How can a nanobody grip a surface where small nonpolar side chains on a helix lie beside the edge of a strand? Such a site calls for close shape matching, partners for exposed backbone groups, and a way to accommodate nearby charges. Here the target is a type IV restriction endonuclease Mrr domain-containing protein, or possibly one domain of it.

Target sequence: MADREKIKAFVQDVLGCGCAEEVFKVIELRHKRKGDVKYDRINIGNRLLVYVLRADDPAFIGEELPGMLSEGLKERDSGGFNRFRLVLATGVPSAGVAATNAYKATGLADDRLFLHVVHPAQIKF

Starting nanobody: EVQLVESGGGLVRAGGSLRLSCAASLRIPKNSIGTMGWFRQDPGKEREFVAAILYNGDGTSYPDSVKGRFTISKDNARNAVYLQMNNLKPEDTAVYYCAVILAHFSGRSDGIYWGQGTQVTVSS

This is the structural model for those sequences.
């Protein structure tokens, strides 16, 4: 069972979401998998979609992050979310470099897609 | 507009040392920086990752080609990052670029600020 207050704090304080309080009346967390990629799917108010990936290997990230971006964009658009935030949690700086490079290389970016690279210690849920 | 300014490059004999420095010309909001690092580029090739350090925390990363010879360090108060390069080899010859990688970004923003580069040449 996910801790709603910890998820809300993460979205507000770490991801910088200025979401209205009413949007936080819905907080859903599901543990999901796409192929070899495990991720947490978070729904905030049916307005914000967040995927959280925990991975340290730059090669794995370079290979898999583009597909996760595509998956989240599809869900954002079909599910009527305003924004999609992909979060990579890693304490390995080269993993963050790989994620940034993979994100740029996809050409998928738009103004409602965000990439976050955070330290695992910033995730309390 | 943020500019990263590298210094410390030059010509050195194999086995020698150089220390590269990089500082931002304008402040980058502290909460927006995730990683600082160094890359290098041979003519006609893609930029190669050389070293990276977390802005918040102590984590560092190096490829095997430089591990044990190069050390990255930082001074967050000055938004500065350094690369100590020891036991230099001719294959380390390249243009070295400083980079600041944002912890988050959206749209078509780069998410990376690049320096203009500094030449390092290692003669045998």
């Amino acid at each position: 069972m996910a801790d709603r207050e910890k998820i809300k704090a993460f979205v507000q304080d770490v991801l910088g979401c200025g979401c209205a309080e009413e949007v936080f009346k819905v907080i859903e967390l599901r543990h999901k998998r796409k192929g070899d990629v495990k991720y947490d799917r978070i729904n905030i108010g049916n307005r914000l979609l967040v995927y959280v990936l925990r991975a340290d290997d730059p090669a794995f990230i370079g290979e898999e992050l583009p597909g996760m971006l595509s998956e989240g964009l599809k869900e954002r658009d079909s599910g009527g979310f305003n924004r999609f935030r992909l979060v990579l949690a890693t304490g390995v700086p080269s993993a963050g470099v790989a994620a940034t490079n993979a994100y740029k290389a996809t050409g998928l970016a738009d103004d409602r897609l965000f990439l976050h690279v955070v330290h695992p210690a910033q995730i309390k849920f | 507009e943020v500019q990263l300014v590298e210094s410390g490059g030059g010509l050195v004999r194999a086995g020698g040392s150089l220390r590269l420095s990089c500082a931002a010309s304008l402040r980058i909001p502290k909460n927006s920086i995730g990683t600082m690092g160094w890359f290098r580029q041979d003519p006609g090739k893609e930029r190669e990752f050389v070293a990276a350090i977390l802005y918040n925390g102590d984590g560092t990363s190096y490829p095997d080609s430089v591990k044990g010879r190069f050390t990255i360090s930082k001074d967050n108060a000055r938004n500065a990052v350094y690369l100590q390069m020891n036991n230099l080899k001719p294959e380390d010859t390249a243009v070295y670029y400083c980079a600041v990688i944002l912890a988050h970004f959206s749209g078509r923003s780069d998410g990376i600020y690049w320096g203009q580069g500094t030449q390092v040449t290692v003669s045998s």

Every structure and every change in binding described here is a prediction, with nothing measured. Residues are numbered sequentially along each chain, without an antibody numbering scheme. All mutations are in the binder, and each mutant is built on and compared with the reference, the best design so far.

## S61T and D110E

What happens when two polar side chains each gain a carbon? Binder S61, in CDR2, lies against target P93 and S94 and hydrogen-bonds to S94, including its backbone. Binder D110, in CDR3, forms a salt bridge with target K104.

The mutant ranks far worse, and the calculation cannot place it reliably. These polar contacts may need precise geometry, but the two effects cannot be separated.

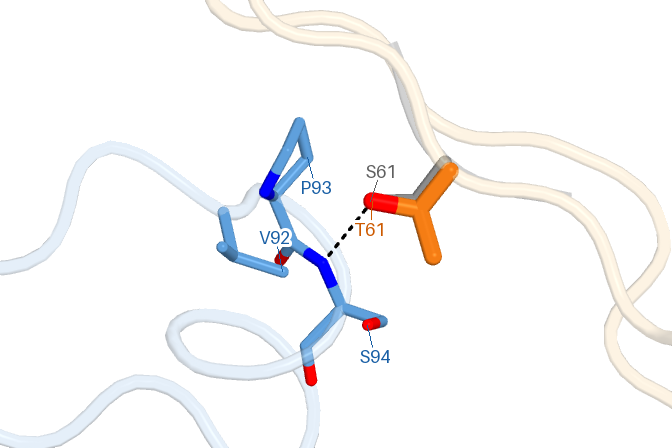
S61T beside target V92, P93 and S94, with the old side chain gray, the new one orange and target residues blue. Only one of the repeated predictions is pictured each time, with dashes for its possible hydrogen bonds; the text follows the consensus of the predictions, so the two can differ.

## F105W

How does a larger ring fare in CDR3? Binder F105 rests against target T100, Y103 and L115, and its backbone hydrogen-bonds to that of L115.

Tryptophan is predicted to bind worse. It keeps the same partners, and binder D110 adds packing against target K104, so the contacts do not explain the loss. The indole may be too bulky to sit comfortably between helix and strand.

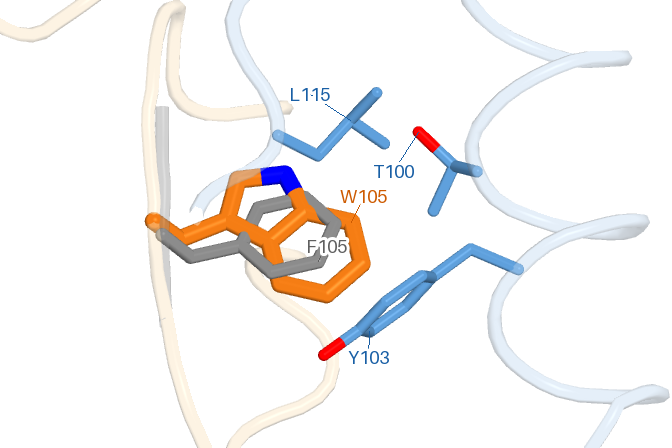
F105W with target T100, Y103 and L115.

## L54F and H104P

What do phenylalanine in CDR2 and proline in CDR3 bring? Binder L54 touches target P93, and binder H104 lies against target H116.

The calculation disfavors the pair. F54 extends to target G91 and V92, and P104 adds target F114, but backbone hydrogen bonds disappear between binder A103 and target V117, and between binder G107 and target D110. Proline may distort the strand pairing, though neither mutation is tested alone.

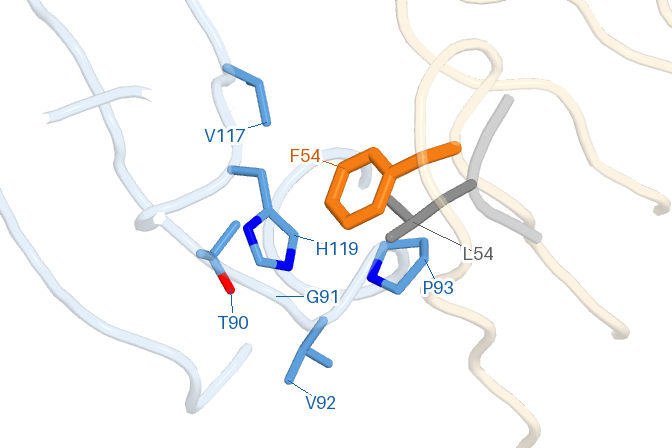
L54F among target T90, G91, V92, P93, V117 and H119.

## T35Q and I53L

How much do residues at the fringe matter? Binder T35, in CDR1, and I53, in CDR2, only graze target P93.

This mutant ranks worse and has no dependable docked structure. The original contacts are too faint to explain that; perhaps one or both residues help shape the binder's loops.

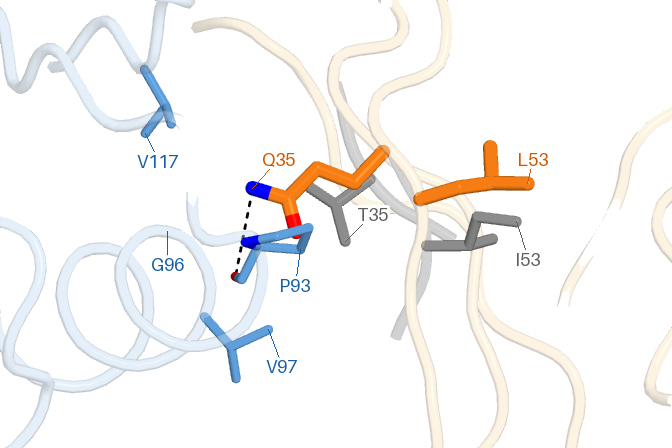
T35Q and I53L near target P93, G96, V97 and V117.

## T60L and I112Q

Can hydrogen bonding stand in for nonpolar contact? Binder I112, in CDR3, leans on target T100, while binder T60, in CDR2, just brushes target P93.

Predicted binding is about the same, and the reference stays. L60 remains peripheral, Q112 hydrogen-bonds to target T100 and N101, and binder D110 adds packing against target K104. The new bonds may merely repay the cost of taking polar groups out of water.

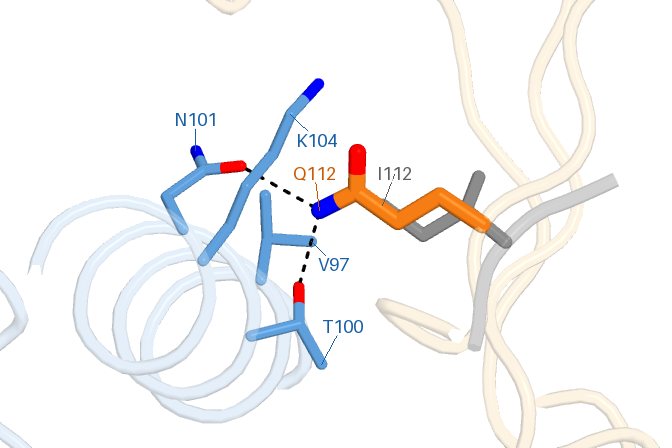
I112Q with target V97, T100, N101 and K104.

## S61E

What does a charged side chain do at the start of the target helix? Binder S61 sits against target P93 and donates or accepts hydrogen bonds at S94.

The result is a predicted loss, with no trustworthy pose. Together with the earlier threonine mutant, this suggests a close fit that suits a small hydroxyl side chain.

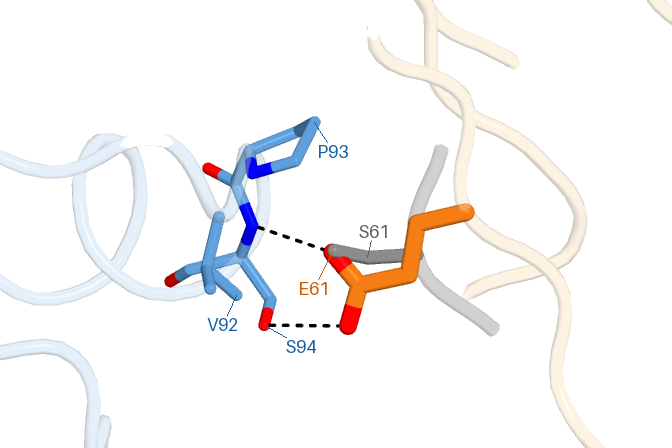
S61E beside target V92, P93 and S94.

## F105I

How does a branched aliphatic side chain compare with a ring? Binder F105 contacts target T100, Y103 and L115 and pairs with the L115 backbone.

The mutant is predicted to bind far better and becomes the reference. I105 keeps those contacts, and binder H104 gains a hydrogen bond to target H116, although binder G107 loses its backbone bond to target D110. Isoleucine, phenylalanine and tryptophan rank in order of size, smallest first, suggesting that space is limited. Isoleucine's preference for an extended backbone may also help.

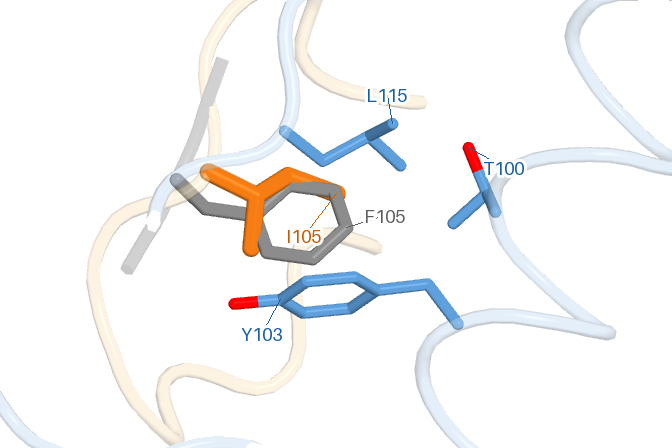
F105I with target T100, Y103 and L115.

## G107D

What follows from giving a CDR3 glycine a side chain? The backbone of binder G107 hydrogen-bonds to target Y103 and to the backbone of target L113.

A large predicted loss follows. D107 gives up those bonds and lies against target A109, D110 and D111, while the salt bridge from binder D110 to target K104 vanishes. Crowding and repulsion between carboxylates probably displace the loop.

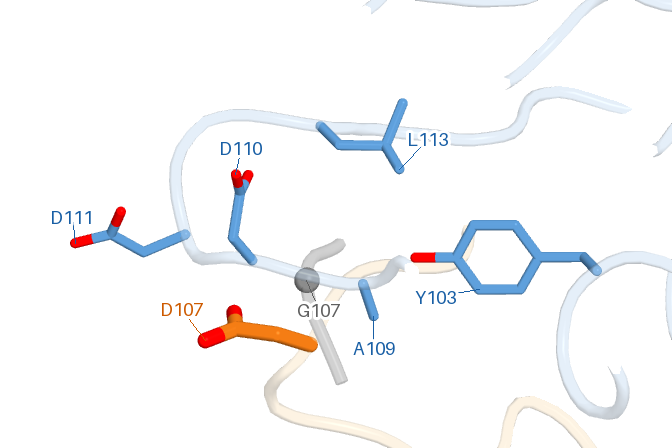
D107 of the G107D mutant with target Y103, A109, D110, D111 and L113.

## T60N and D110M

What if an amide enters CDR2 while an acid leaves CDR3? Binder T60 has only glancing contact with target P93, and binder D110 pairs with the charge of target K104.

The calculation strongly disfavors this mutant. N60 stays marginal, and M110 hydrogen-bonds to K104 through its backbone, with no salt bridge. Losing the charge pair is a plausible cause, but T60N may contribute.

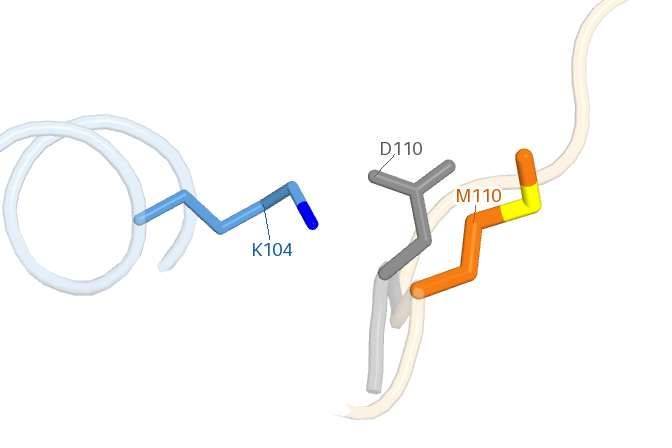
D110M beside target K104.

## G59I

How is a bulky residue received at a CDR2 glycine? Binder G59 skims target G91 and P93.

The mutant ranks far worse. I59 contacts target H119 instead, which hints at a shifted pose. Glycine may permit a close approach or a backbone turn that isoleucine cannot manage.

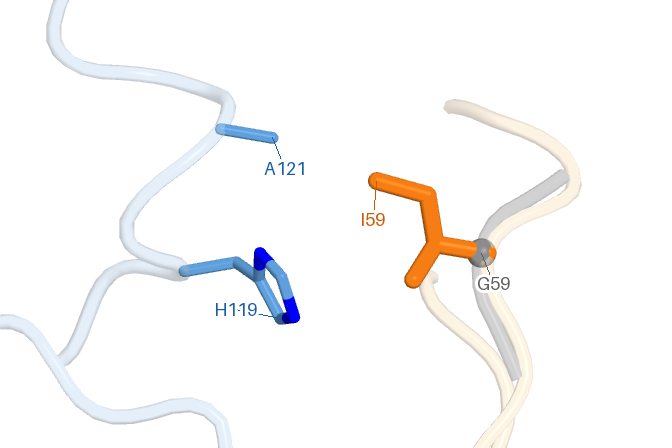
G59I near target H119 and A121, with the old binder laid onto the new pose.

## I53W and I101S

What comes of enlarging one isoleucine and shrinking another? Binder I53 is barely in reach of target P93, while binder I101, in CDR3, rests on target T100.

Predicted binding is much worse, and the mutant's placement is uncertain. Serine may remove useful nonpolar surface, or tryptophan may disturb CDR2; the pair cannot tell us which.

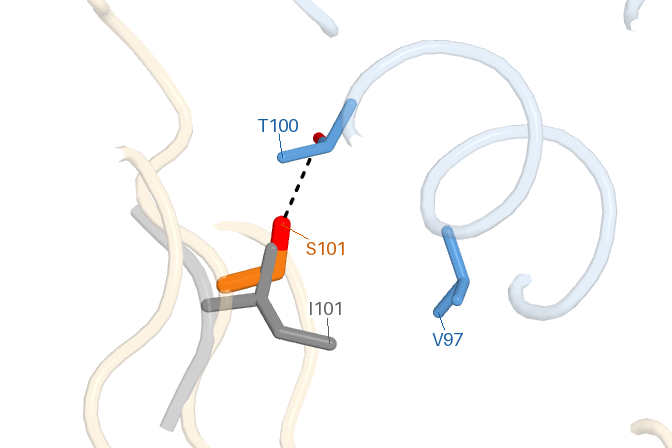
I101S near target V97 and T100.

## A52L and I101L

How do two leucines sit against the target helix? In the reference, binder A52, in CDR2, hardly meets target P93, and binder I101 touches target T100.

The pair gives a predicted gain and becomes the reference, with F105I retained. L52 reaches target P93, S94 and V97, and L101 moves its contact to V97. Fuller coverage of this nonpolar patch is the likely reason, though the credit belongs to both mutations together.

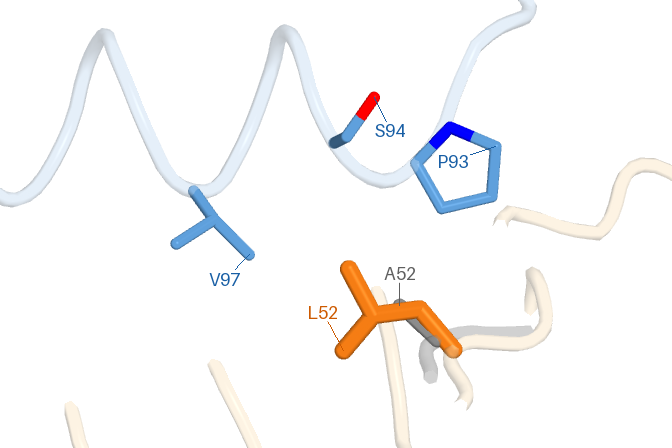
A52L with target P93, S94 and V97.

## L54Y and H104V

What do tyrosine and valine offer at these two positions? Binder L54 now touches target G91 and P93, and binder H104 both lies against and hydrogen-bonds to target H116.

The mutant is predicted to bind worse. Y54 adds target V92, H119 and a hydrogen bond to the T90 backbone, while V104 touches target F114 and H116 but cannot keep the histidine's hydrogen bond. The target L113 backbone trades its bond with binder G107 for one with binder S106. As in the earlier mutant at these positions, wider contact may not compensate for altered strand pairing.

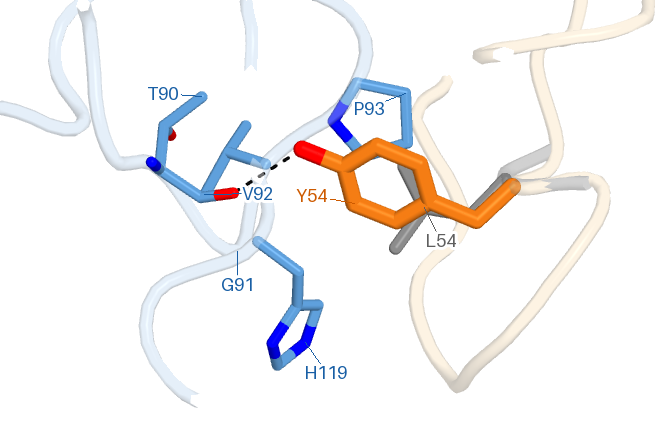
L54Y with target T90, G91, V92, P93 and H119.

## G57S

What does serine do at another CDR2 glycine? Binder G57 has no lasting contact with the target.

The ranking is essentially unchanged, so the reference stands. S57 only brushes target H119 and probably remains mostly in water.

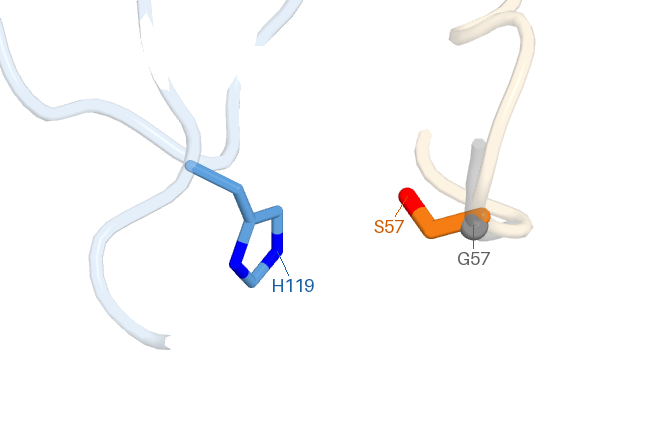
G57S near target H119.

## D110Y

Can aromatic packing replace a charge pair? Binder D110 forms the salt bridge with target K104.

This substitution is disfavored by the calculation. Y110 lies against target Y103 and K104 but cannot balance the lysine's charge. Since the glutamate and methionine mutants also rank lower, albeit with second mutations, both charge and length may matter.

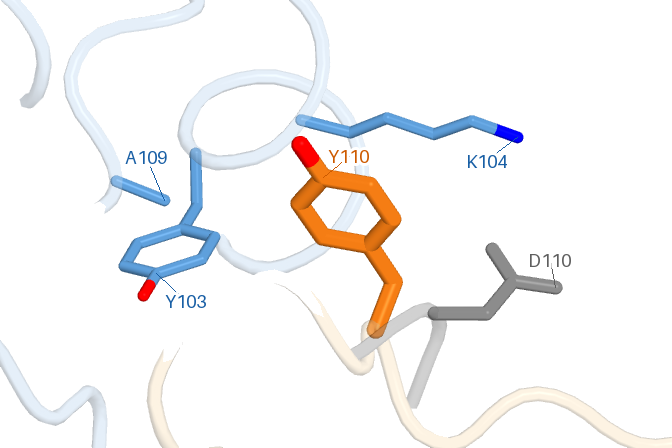
D110Y with target Y103, K104 and A109.

## What the target wants

The best design carries A52L, I101L and F105I. It ranks far better than the start, and its interface is predicted with confidence.

Final nanobody: EVQLVESGGGLVRAGGSLRLSCAASLRIPKNSIGTMGWFRQDPGKEREFVALILYNGDGTSYPDSVKGRFTISKDNARNAVYLQMNNLKPEDTAVYYCAVLLAHISGRSDGIYWGQGTQVTVSS

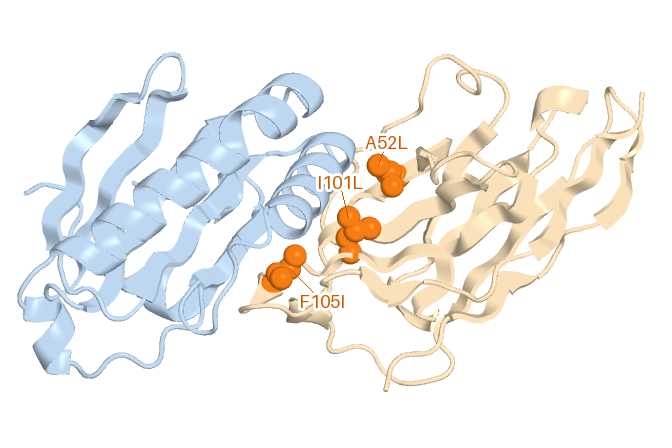
The final complex, with the target pale blue, the binder pale orange and side chains that differ from the start shown as orange spheres.

The predictions favor nonpolar cover over target P93, S94 and V97, supplied by binder L52, L54 and L101 with framework F39 and F49, alongside the small hydrogen-bonding S61. Along the target strand, they favor backbone pairing from binder A103, I105 and G107 to target V117, L115 and L113, with binder H104 meeting target H116. The clearest gain comes from a compact aliphatic side chain at binder position 105, against target T100, Y103 and L115. Binder D110 supplies the preferred partner for target K104.

The calculations argue against large rings at binder position 105, larger residues at S61, bulk at G59, an acid at G107 and loss of the salt bridge. Aromatics at binder position 54 and replacements for I53 or H104 are disfavored only in paired mutations, so that warning is less certain. Throughout, extra contacts alone are a poor guide to predicted binding.